Student: The target is a two-component response regulator from Paracoccaceae.

Target sequence: MTFSDLSVLHVEDEIIVAIETASVLADLGFGSVRVAHTLKSAESLVLAERFDVALLDVNLGNGERTIELGIALRERGTHVIFASGYNKCELGERLQSFDFIEKPLSRSDIEEVIHDILTARMSA

Starting nanobody: QVQLVESGGGLVQPGRSLRLSCAASGYTFRYLNRAWYRQAPGKQRELVASISGKGSTYYADSVKGRFTISRDNGKNTVYLQMNSLKPEDTAVYYCNVGGPDYWGQGTQVTVSS

Here is the predicted structure of the unmutated complex.
Amino acid sequence: MTFSDLSVLHVEDEIIVAIETASVLADLGFGSVRVAHTLKSAESLVLAERFDVALLDVNLGNGERTIELGIALRERGTHVIFASGYNKCELGERLQSFDFIEKPLSRSDIEEVIHDILTARMSA
Amino acid sequence: QVQLVESGGGLVQPGRSLRLSCAASGYTFRYLNRAWYRQAPGKQRELVASISGKGSTYYADSVKGRFTISRDNGKNTVYLQMNSLKPEDTAVYYCNVGGPDYWGQGTQVTVSS
């Protein structure tokens, strides 16, 4: 099974970080990699497209948070992973049921979490 | 097929301890979030504890200091050690992997004198 039939959304306000992360996601084999740098543009993409996986930086640089977006995406069947520089326990109860990667994001962290998600999905 | 099976529930007196286990089959979930939830009769299912792939933990206020979540990736199992049990802990306990995608069938914990 390949990831070529699957799509991923990455929301990250730091452009260089977003480009590096998108490159890792493309190297994993996703057929579609979409990047948003603001909550507004991410919301527009979600209205227009469906995503199999979403990798969301919890805090965007303008003080906006992606928590409600992640909840809405999961309700639609998207596998949501939050990324943050803060400890998981500091992110509040609502994030405790989600998969999580601590920043700074490494290639191996991204590969490990996404591989587990997709392998579990394919076995269902 | 991925399957989660909870065990270790039972009837115990207040103040006693139980250890719940949730064994996963099919795949080893080293990097995904694992969690315990519970549901008492007439109440909504609530988060009890969670543990990240790197071992970071969270506990609901009602169980802090009494319950400990842990994971053993070699056995593909997550545990909930429940000490100093109270009647208010009576519920069906469910384990979870990767948000709400995979759930076990539940194991009953009853704390009564």

All structures and outcomes here come from computational prediction, not from measurement.

Numbering sequentially along each chain, what does the nanobody's Gly53 to Ser do?

Tutor: Predicted affinity decreases sharply. This CDR2 glycine has no lasting target contact, yet with serine the model cannot place the nanobody reliably. Contacts don't explain that; perhaps the loop needs a backbone shape that glycine adopts easily.

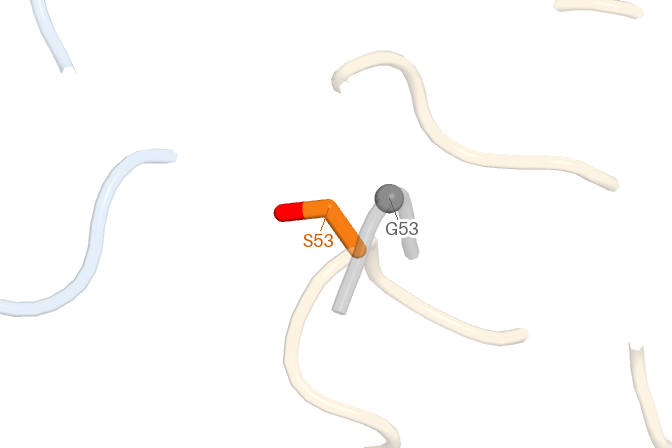
Gly53 to Ser, with old side chains gray, new ones orange and target residues blue, though none is close enough to appear here. These views use one predicted model apiece and draw its polar contacts as dashes; only those that persist from model to model count as bonds in the text.

Student: What about Gly98 to Ala with Pro100 to Leu, in CDR3?

Tutor: The pair scores below the parent, still the starting design. Gly98 only grazes target Ser97 and Asp99, and Pro100 has no regular partner. The variant's placement is uncertain, possibly because either replacement reshapes this short loop.

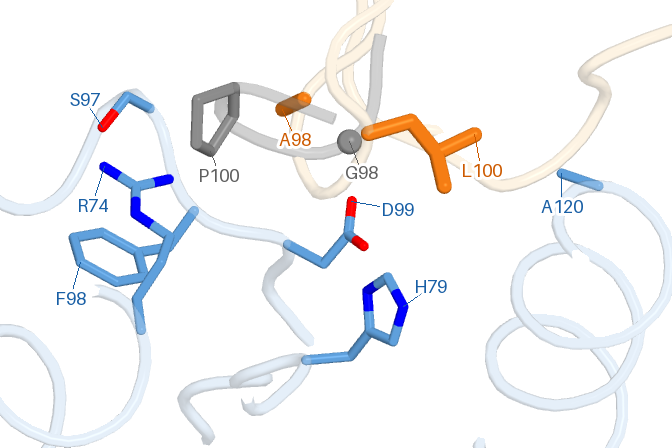
Gly98 to Ala and Pro100 to Leu, with target Arg74, His79, Ser97, Phe98, Asp99 and Ala120.

Student: And Leu32 to Asp with Tyr58 to Arg?

Tutor: Computed binding goes down steeply, and no dependable pose remains. In CDR1, Leu32 rests against target Asp99, Asp116 and Ile117, so aspartate would put a negative charge beside two others. In CDR2, arginine removes a ring lying against target Cys89, Glu93 and Gln96. Either could be responsible.

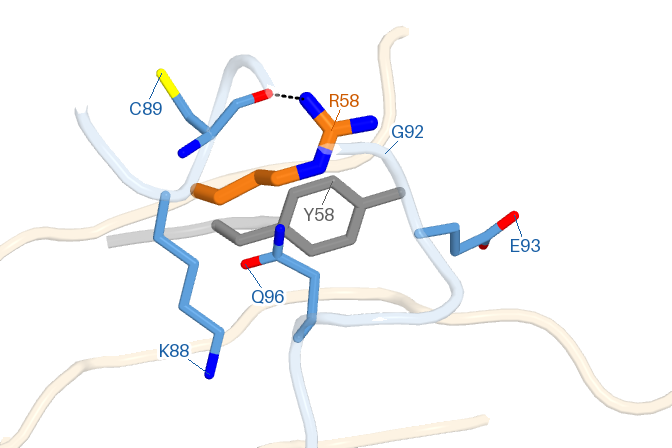
Tyr58 to Arg, with target Lys88, Cys89, Gly92, Glu93 and Gln96.

Student: Suppose CDR1 takes Tyr27 to Trp, Arg30 to Asn and Tyr31 to Lys.

Tutor: The modelled interface deteriorates. In the parent, Tyr27 touches target Thr119, the backbones of Arg30 and Tyr31 hydrogen-bond to target Asp116, and Tyr31 covers that helix at Glu112, Val113 and Asp116. Losing this ring may matter, but with three replacements and an unresolved pose, the cause is open.

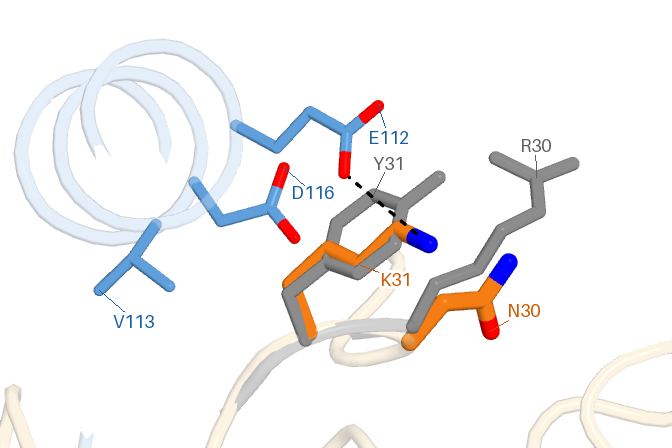
Tyr31 to Lys and Arg30 to Asn, with target Glu112, Val113 and Asp116.

Student: How do Ser56 to Arg and Gly98 to Arg fare?

Tutor: They are far inferior by the score. Ser56 in CDR2 merely brushes target Asn87 and Lys88, and Gly98 is similarly light on contacts. The variant has no convincing pose, so perhaps one of these sites lacks room for arginine.

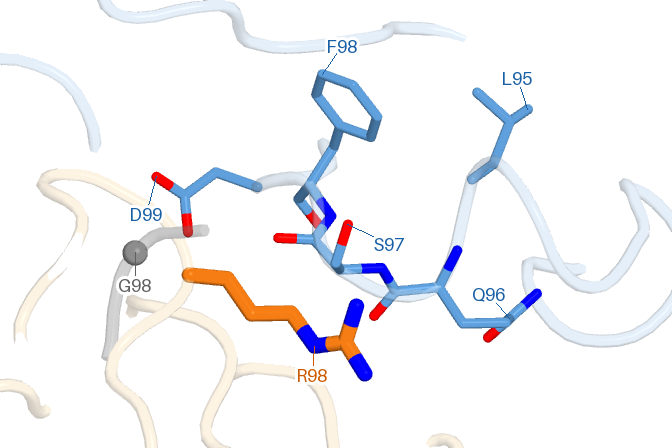
Gly98 to Arg, laid onto the parent's pose, with target Leu95, Gln96, Ser97, Phe98 and Asp99.

Student: And Ser52 to Arg alone?

Tutor: Predicted affinity decreases greatly. This small CDR2 residue sits against target Lys88. Arginine brings bulk and a like charge there, which plausibly explains why the model finds no settled arrangement.

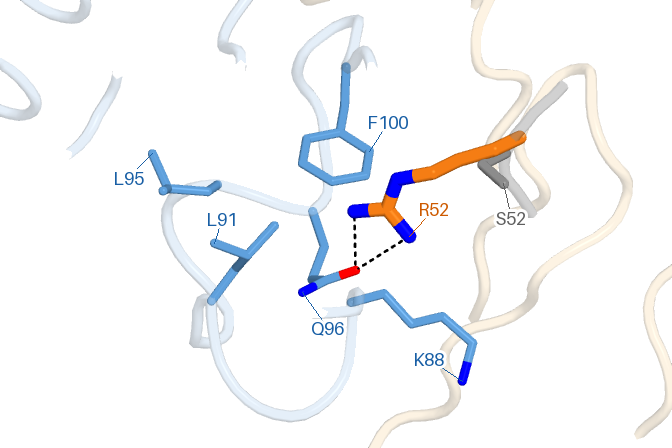
Ser52 to Arg, with target Lys88, Leu91, Leu95, Gln96 and Phe100.

Student: What follows from Ser50 to Gly with Thr57 to Ile, in CDR2?

Tutor: Computed binding goes down, and the pose becomes doubtful. Glycine lacks the hydroxyl with which Ser50 hydrogen-bonds to target Gln96, while Thr57 only skims target Cys89. The missing hydroxyl is a reasonable suspect, though isoleucine may contribute.

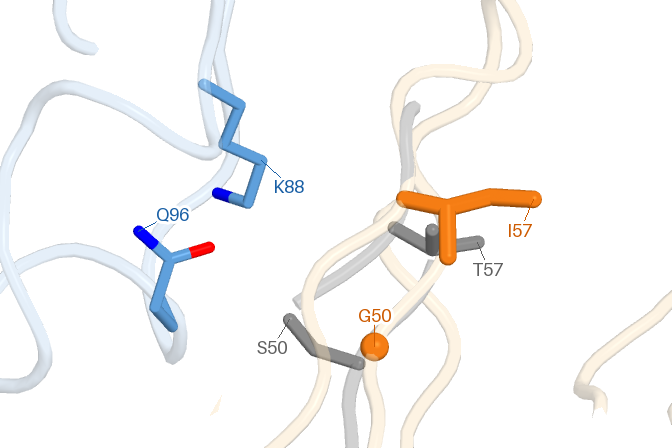
Ser50 to Gly and Thr57 to Ile, with target Lys88 and Gln96.

Student: What does Leu32 to Asn do?

Tutor: It scores below the parent, with no trustworthy pose. Asparagine is near leucine in size and uncharged, so charge repulsion cannot be the whole story at this position. The site probably wants leucine's nonpolar surface against target Ile117.

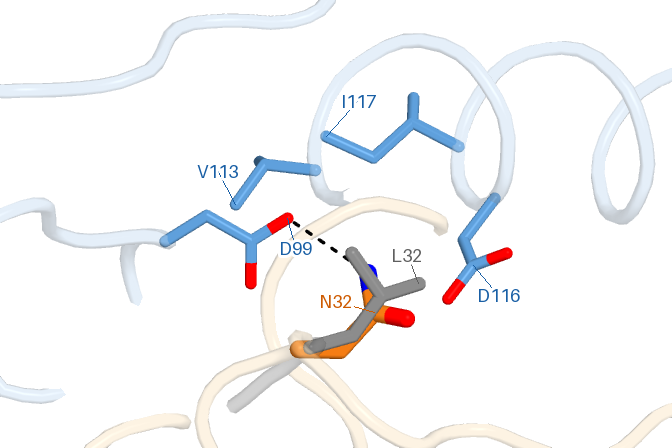
Leu32 to Asn, with target Asp99, Val113, Asp116 and Ile117.

Student: How about Lys54 to Asp with Tyr102 to Ser?

Tutor: The score is essentially unchanged, so the parent stays. CDR2 loses Lys54's salt bridge to target Asp109, and CDR3 loses Tyr102's hydrogen bond to the target's Ala120 backbone and its contact with Ala124. Ser52 leaves target Lys88, Pro100 meets target His79, and Ser50 switches to the target's Gln96 backbone. The lost contacts seem dispensable, or are offset.

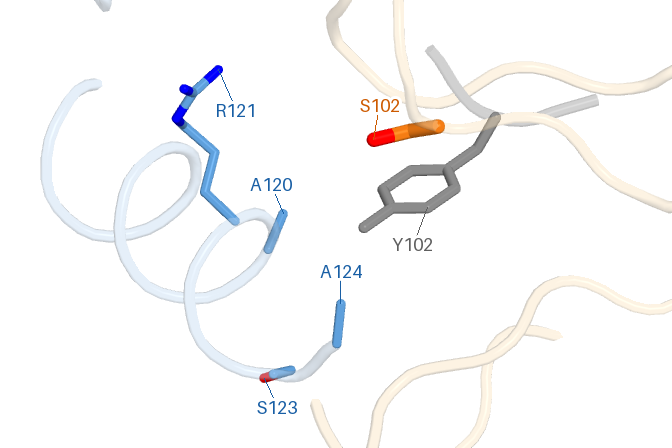
Tyr102 to Ser, with target Ala120, Arg121, Ser123 and Ala124.

Student: And Gly99 to Leu in CDR3?

Tutor: The modelled interface deteriorates. Gly99 has no consistent contact to lose, yet leucine leaves the placement uncertain. A bulky side chain may crowd the target or distort the loop.

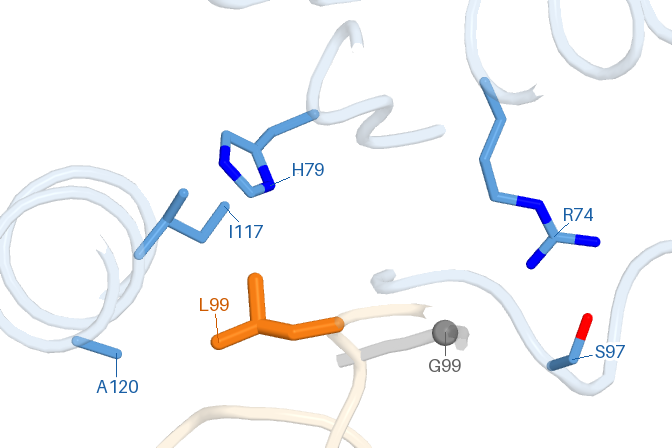
Gly99 to Leu, laid onto the parent's pose, with target Arg74, His79, Ser97, Ile117 and Ala120.

Student: What about Tyr31 to Asn with Asn33 to His, in CDR1?

Tutor: That scores far below the parent, without a credible pose. Asn33 hydrogen-bonds to target Lys88 and the target's Gln96 backbone, touches target Phe98, and bonds through its own backbone to target Asp99. Histidine may not fit that network, but Tyr31's ring also goes, so the effects cannot be separated.

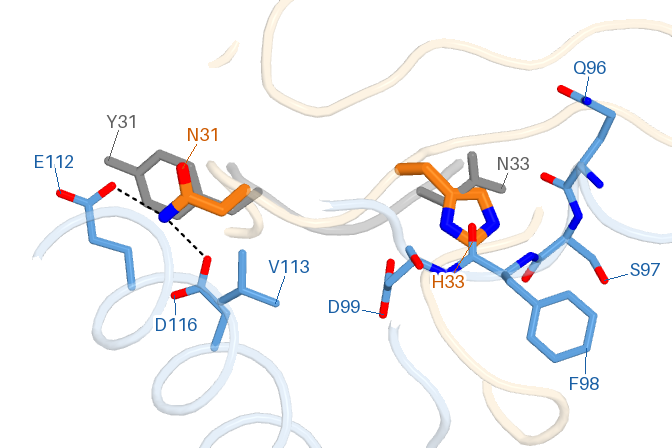
Asn33 to His and Tyr31 to Asn, with target Gln96 through Asp99, Glu112, Val113 and Asp116.

Student: What happens with Tyr27 to Ser and Lys54 to Gly?

Tutor: Predicted affinity increases, and this becomes the parent. Ser27 touches target Ala120 where tyrosine touched Thr119, and Gly54 gives up the salt bridge to target Asp109. Smaller residues may let the loops settle better, though neither can be credited separately.

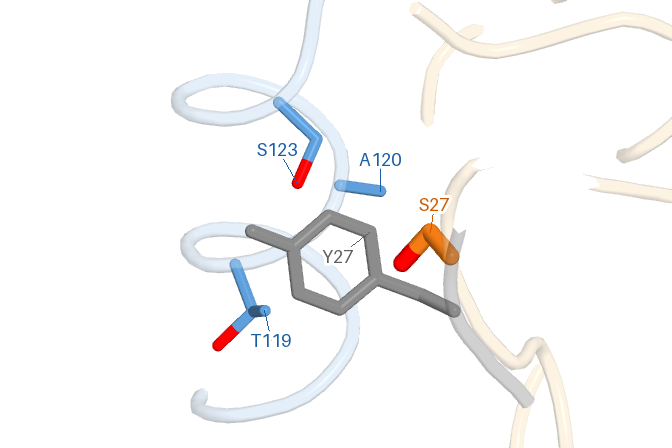
Tyr27 to Ser, with target Thr119, Ala120 and Ser123.

Student: On that parent, what do Gly26 to Asp, Leu32 to His and Ser52 to Arg do?

Tutor: Computed binding goes down heavily, and the pose is unresolved. Gly26 in CDR1 makes a backbone hydrogen bond to target Ser123, which aspartate might disturb. Histidine removes Leu32's aliphatic surface, and Arg52 beside target Lys88 was already costly alone and could account for much of the drop.

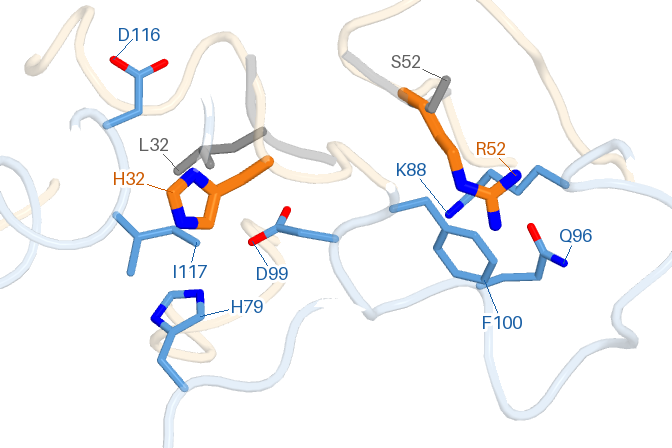
Leu32 to His and Ser52 to Arg, laid onto the parent's pose, with target His79, Lys88, Gln96, Asp99, Asp116 and Ile117.

Student: And Phe29 to Tyr in CDR1?

Tutor: The modelled interface improves, so Tyr29 is carried forward. The ring keeps target Ala120 and now also reaches Thr119. The nanobody's Gln1 and Val2 gain backbone-to-backbone hydrogen bonds with target Ser123 and Ala120, respectively, while Ser50, Gly99 and Tyr102 each lose a hydrogen bond. The added hydroxyl seems to favor a closer fit along the end of the target's helix.

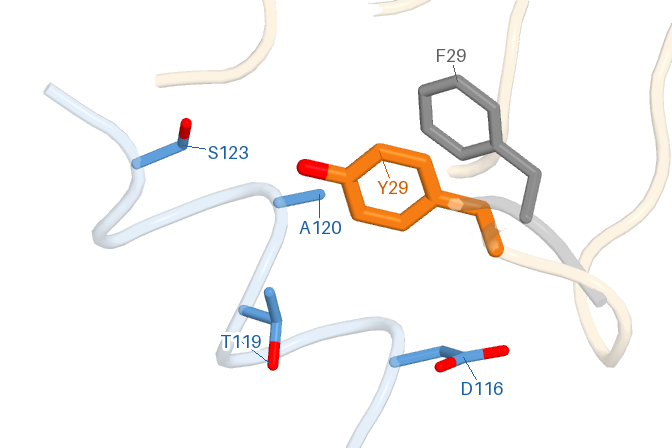
Phe29 to Tyr, with target Asp116, Thr119, Ala120 and Ser123.

Student: What about Arg30 to Gln with Gly54 to Lys?

Tutor: The variant is inferior by the score. Gln30 keeps the backbone bond to target Asp116, and Lys54 restores the salt bridge to target Asp109. However, the pose shifts: Leu47 and Ser50 gain contacts at target Glu93 and Gln96, while Val2 loses target Ala120 and Tyr29 loses target Thr119. The salt bridge may come at the expense of a better fit elsewhere.

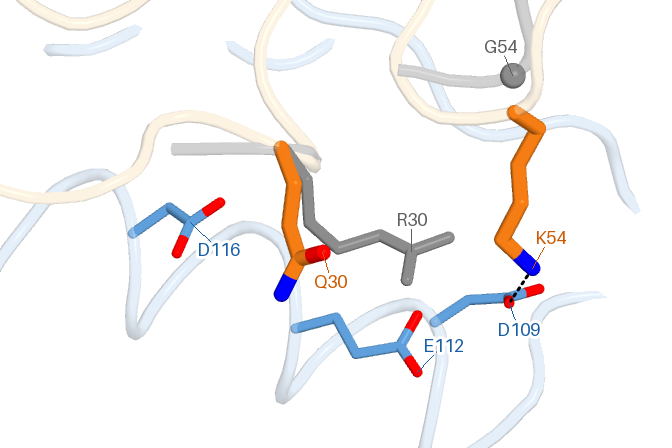
Arg30 to Gln and Gly54 to Lys, with target Asp109, Glu112 and Asp116.

Student: And Arg30 to Gln with Ser56 to Thr and Asp101 to Ser?

Tutor: This scores above the parent and takes its place. Gln30 again keeps its backbone bond, Thr56 lightly touches target Cys89, and position 101 in CDR3 has no persistent contact before or after. These small differences don't explain the gain. Since Gln30 is tolerated here, Lys54 looks the likelier cause of the previous round's decline.

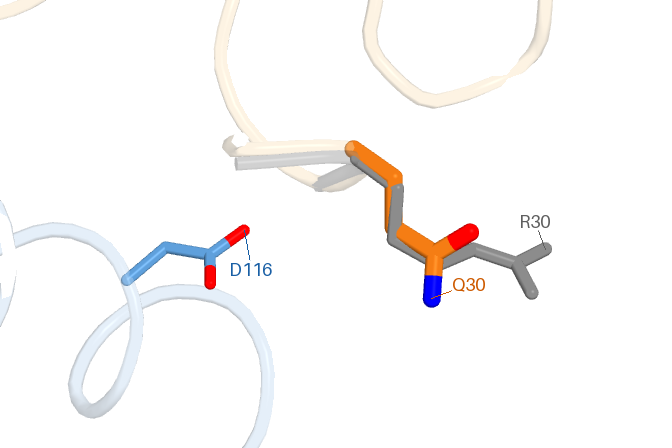
Arg30 to Gln, with target Asp116.

Student: What does Tyr31 to Phe do?

Tutor: Predicted affinity decreases sharply. Phenylalanine keeps the contacts with target Glu112, Val113 and Asp116, including the backbone bond. Nearby, Leu32 loses its contact with target Asp99 and Asn33 its packing against target Ser97. The hydroxyl may help position CDR1, but the contacts hardly explain so large a drop.

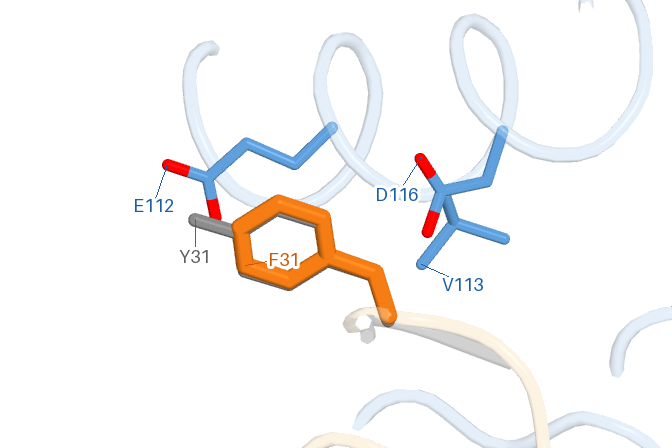
Tyr31 to Phe, with target Glu112, Val113 and Asp116.

Student: And Gly26 to Glu with Leu32 to Met?

Tutor: The modelled interface deteriorates severely, leaving no reliable pose. Gly26 now only grazes target Ser123, while Leu32 still lies against target Asp99, Asp116 and Ile117. Methionine is nonpolar too, so leucine's branched shape may matter, although Glu26 could equally be responsible.

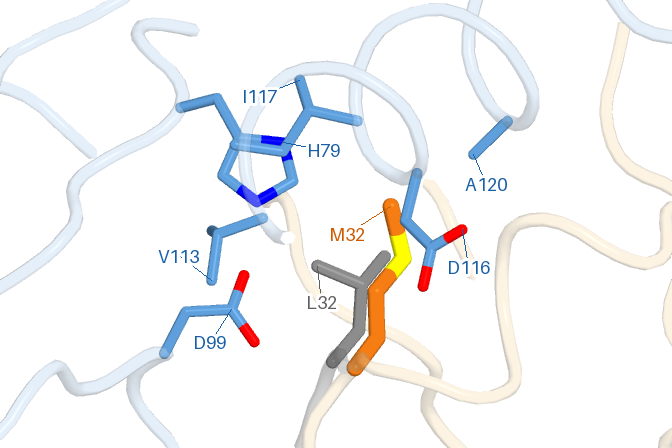
Leu32 to Met, laid onto the parent's pose, with target His79, Asp99, Val113, Asp116, Ile117 and Ala120.

Student: Which design is best overall?

Tutor: The one carrying Tyr27 to Ser, Phe29 to Tyr, Arg30 to Gln, Lys54 to Gly, Ser56 to Thr and Asp101 to Ser. It scores far above the start, though its predicted interface is only moderately confident.

Its sequence is: QVQLVESGGGLVQPGRSLRLSCAASGSTYQYLNRAWYRQAPGKQRELVASISGGGTTYYADSVKGRFTISRDNGKNTVYLQMNSLKPEDTAVYYCNVGGPSYWGQGTQVTVSS

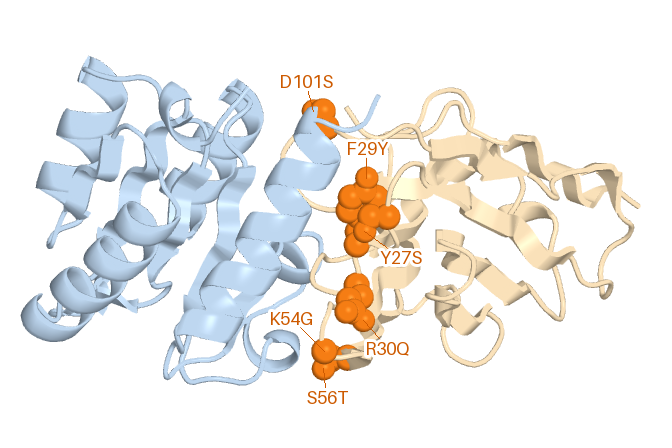
The final complex, with the target pale blue, the nanobody pale orange and side chains that differ from the start as orange spheres.

Student: What does this target want from a binder?

Tutor: The predictions favor a CDR1 fitted closely to the target's helix from Glu112 to Ala120. That means Tyr29 against Thr119 and Ala120, backbone bonds from nanobody positions 30 and 31 to Asp116, tyrosine rather than phenylalanine at 31, and nonpolar Leu32 against Ile117. The nanobody's first two residues add backbone bonds at target Ser123 and Ala120.

Alongside, the compact amide of Asn33 links target Lys88 with the stretch from Gln96 to Asp99. Hydrogen-bonding side chains surround it: framework Tyr37 at target Ser97, Ser50 at target Gln96 and Tyr58 at target Glu93. In CDR3, Gly99's backbone bonds to target His79 and Asp99, and Pro100 rests on target Gly77 through His79.

The predictions also favor keeping nanobody positions 52, 53 and 99 small, and probably 54 and 98 too. They argue against arginine beside target Lys88, polar replacements for Leu32, and pursuing the salt bridge to target Asp109 at the cost of the fit around Ala120.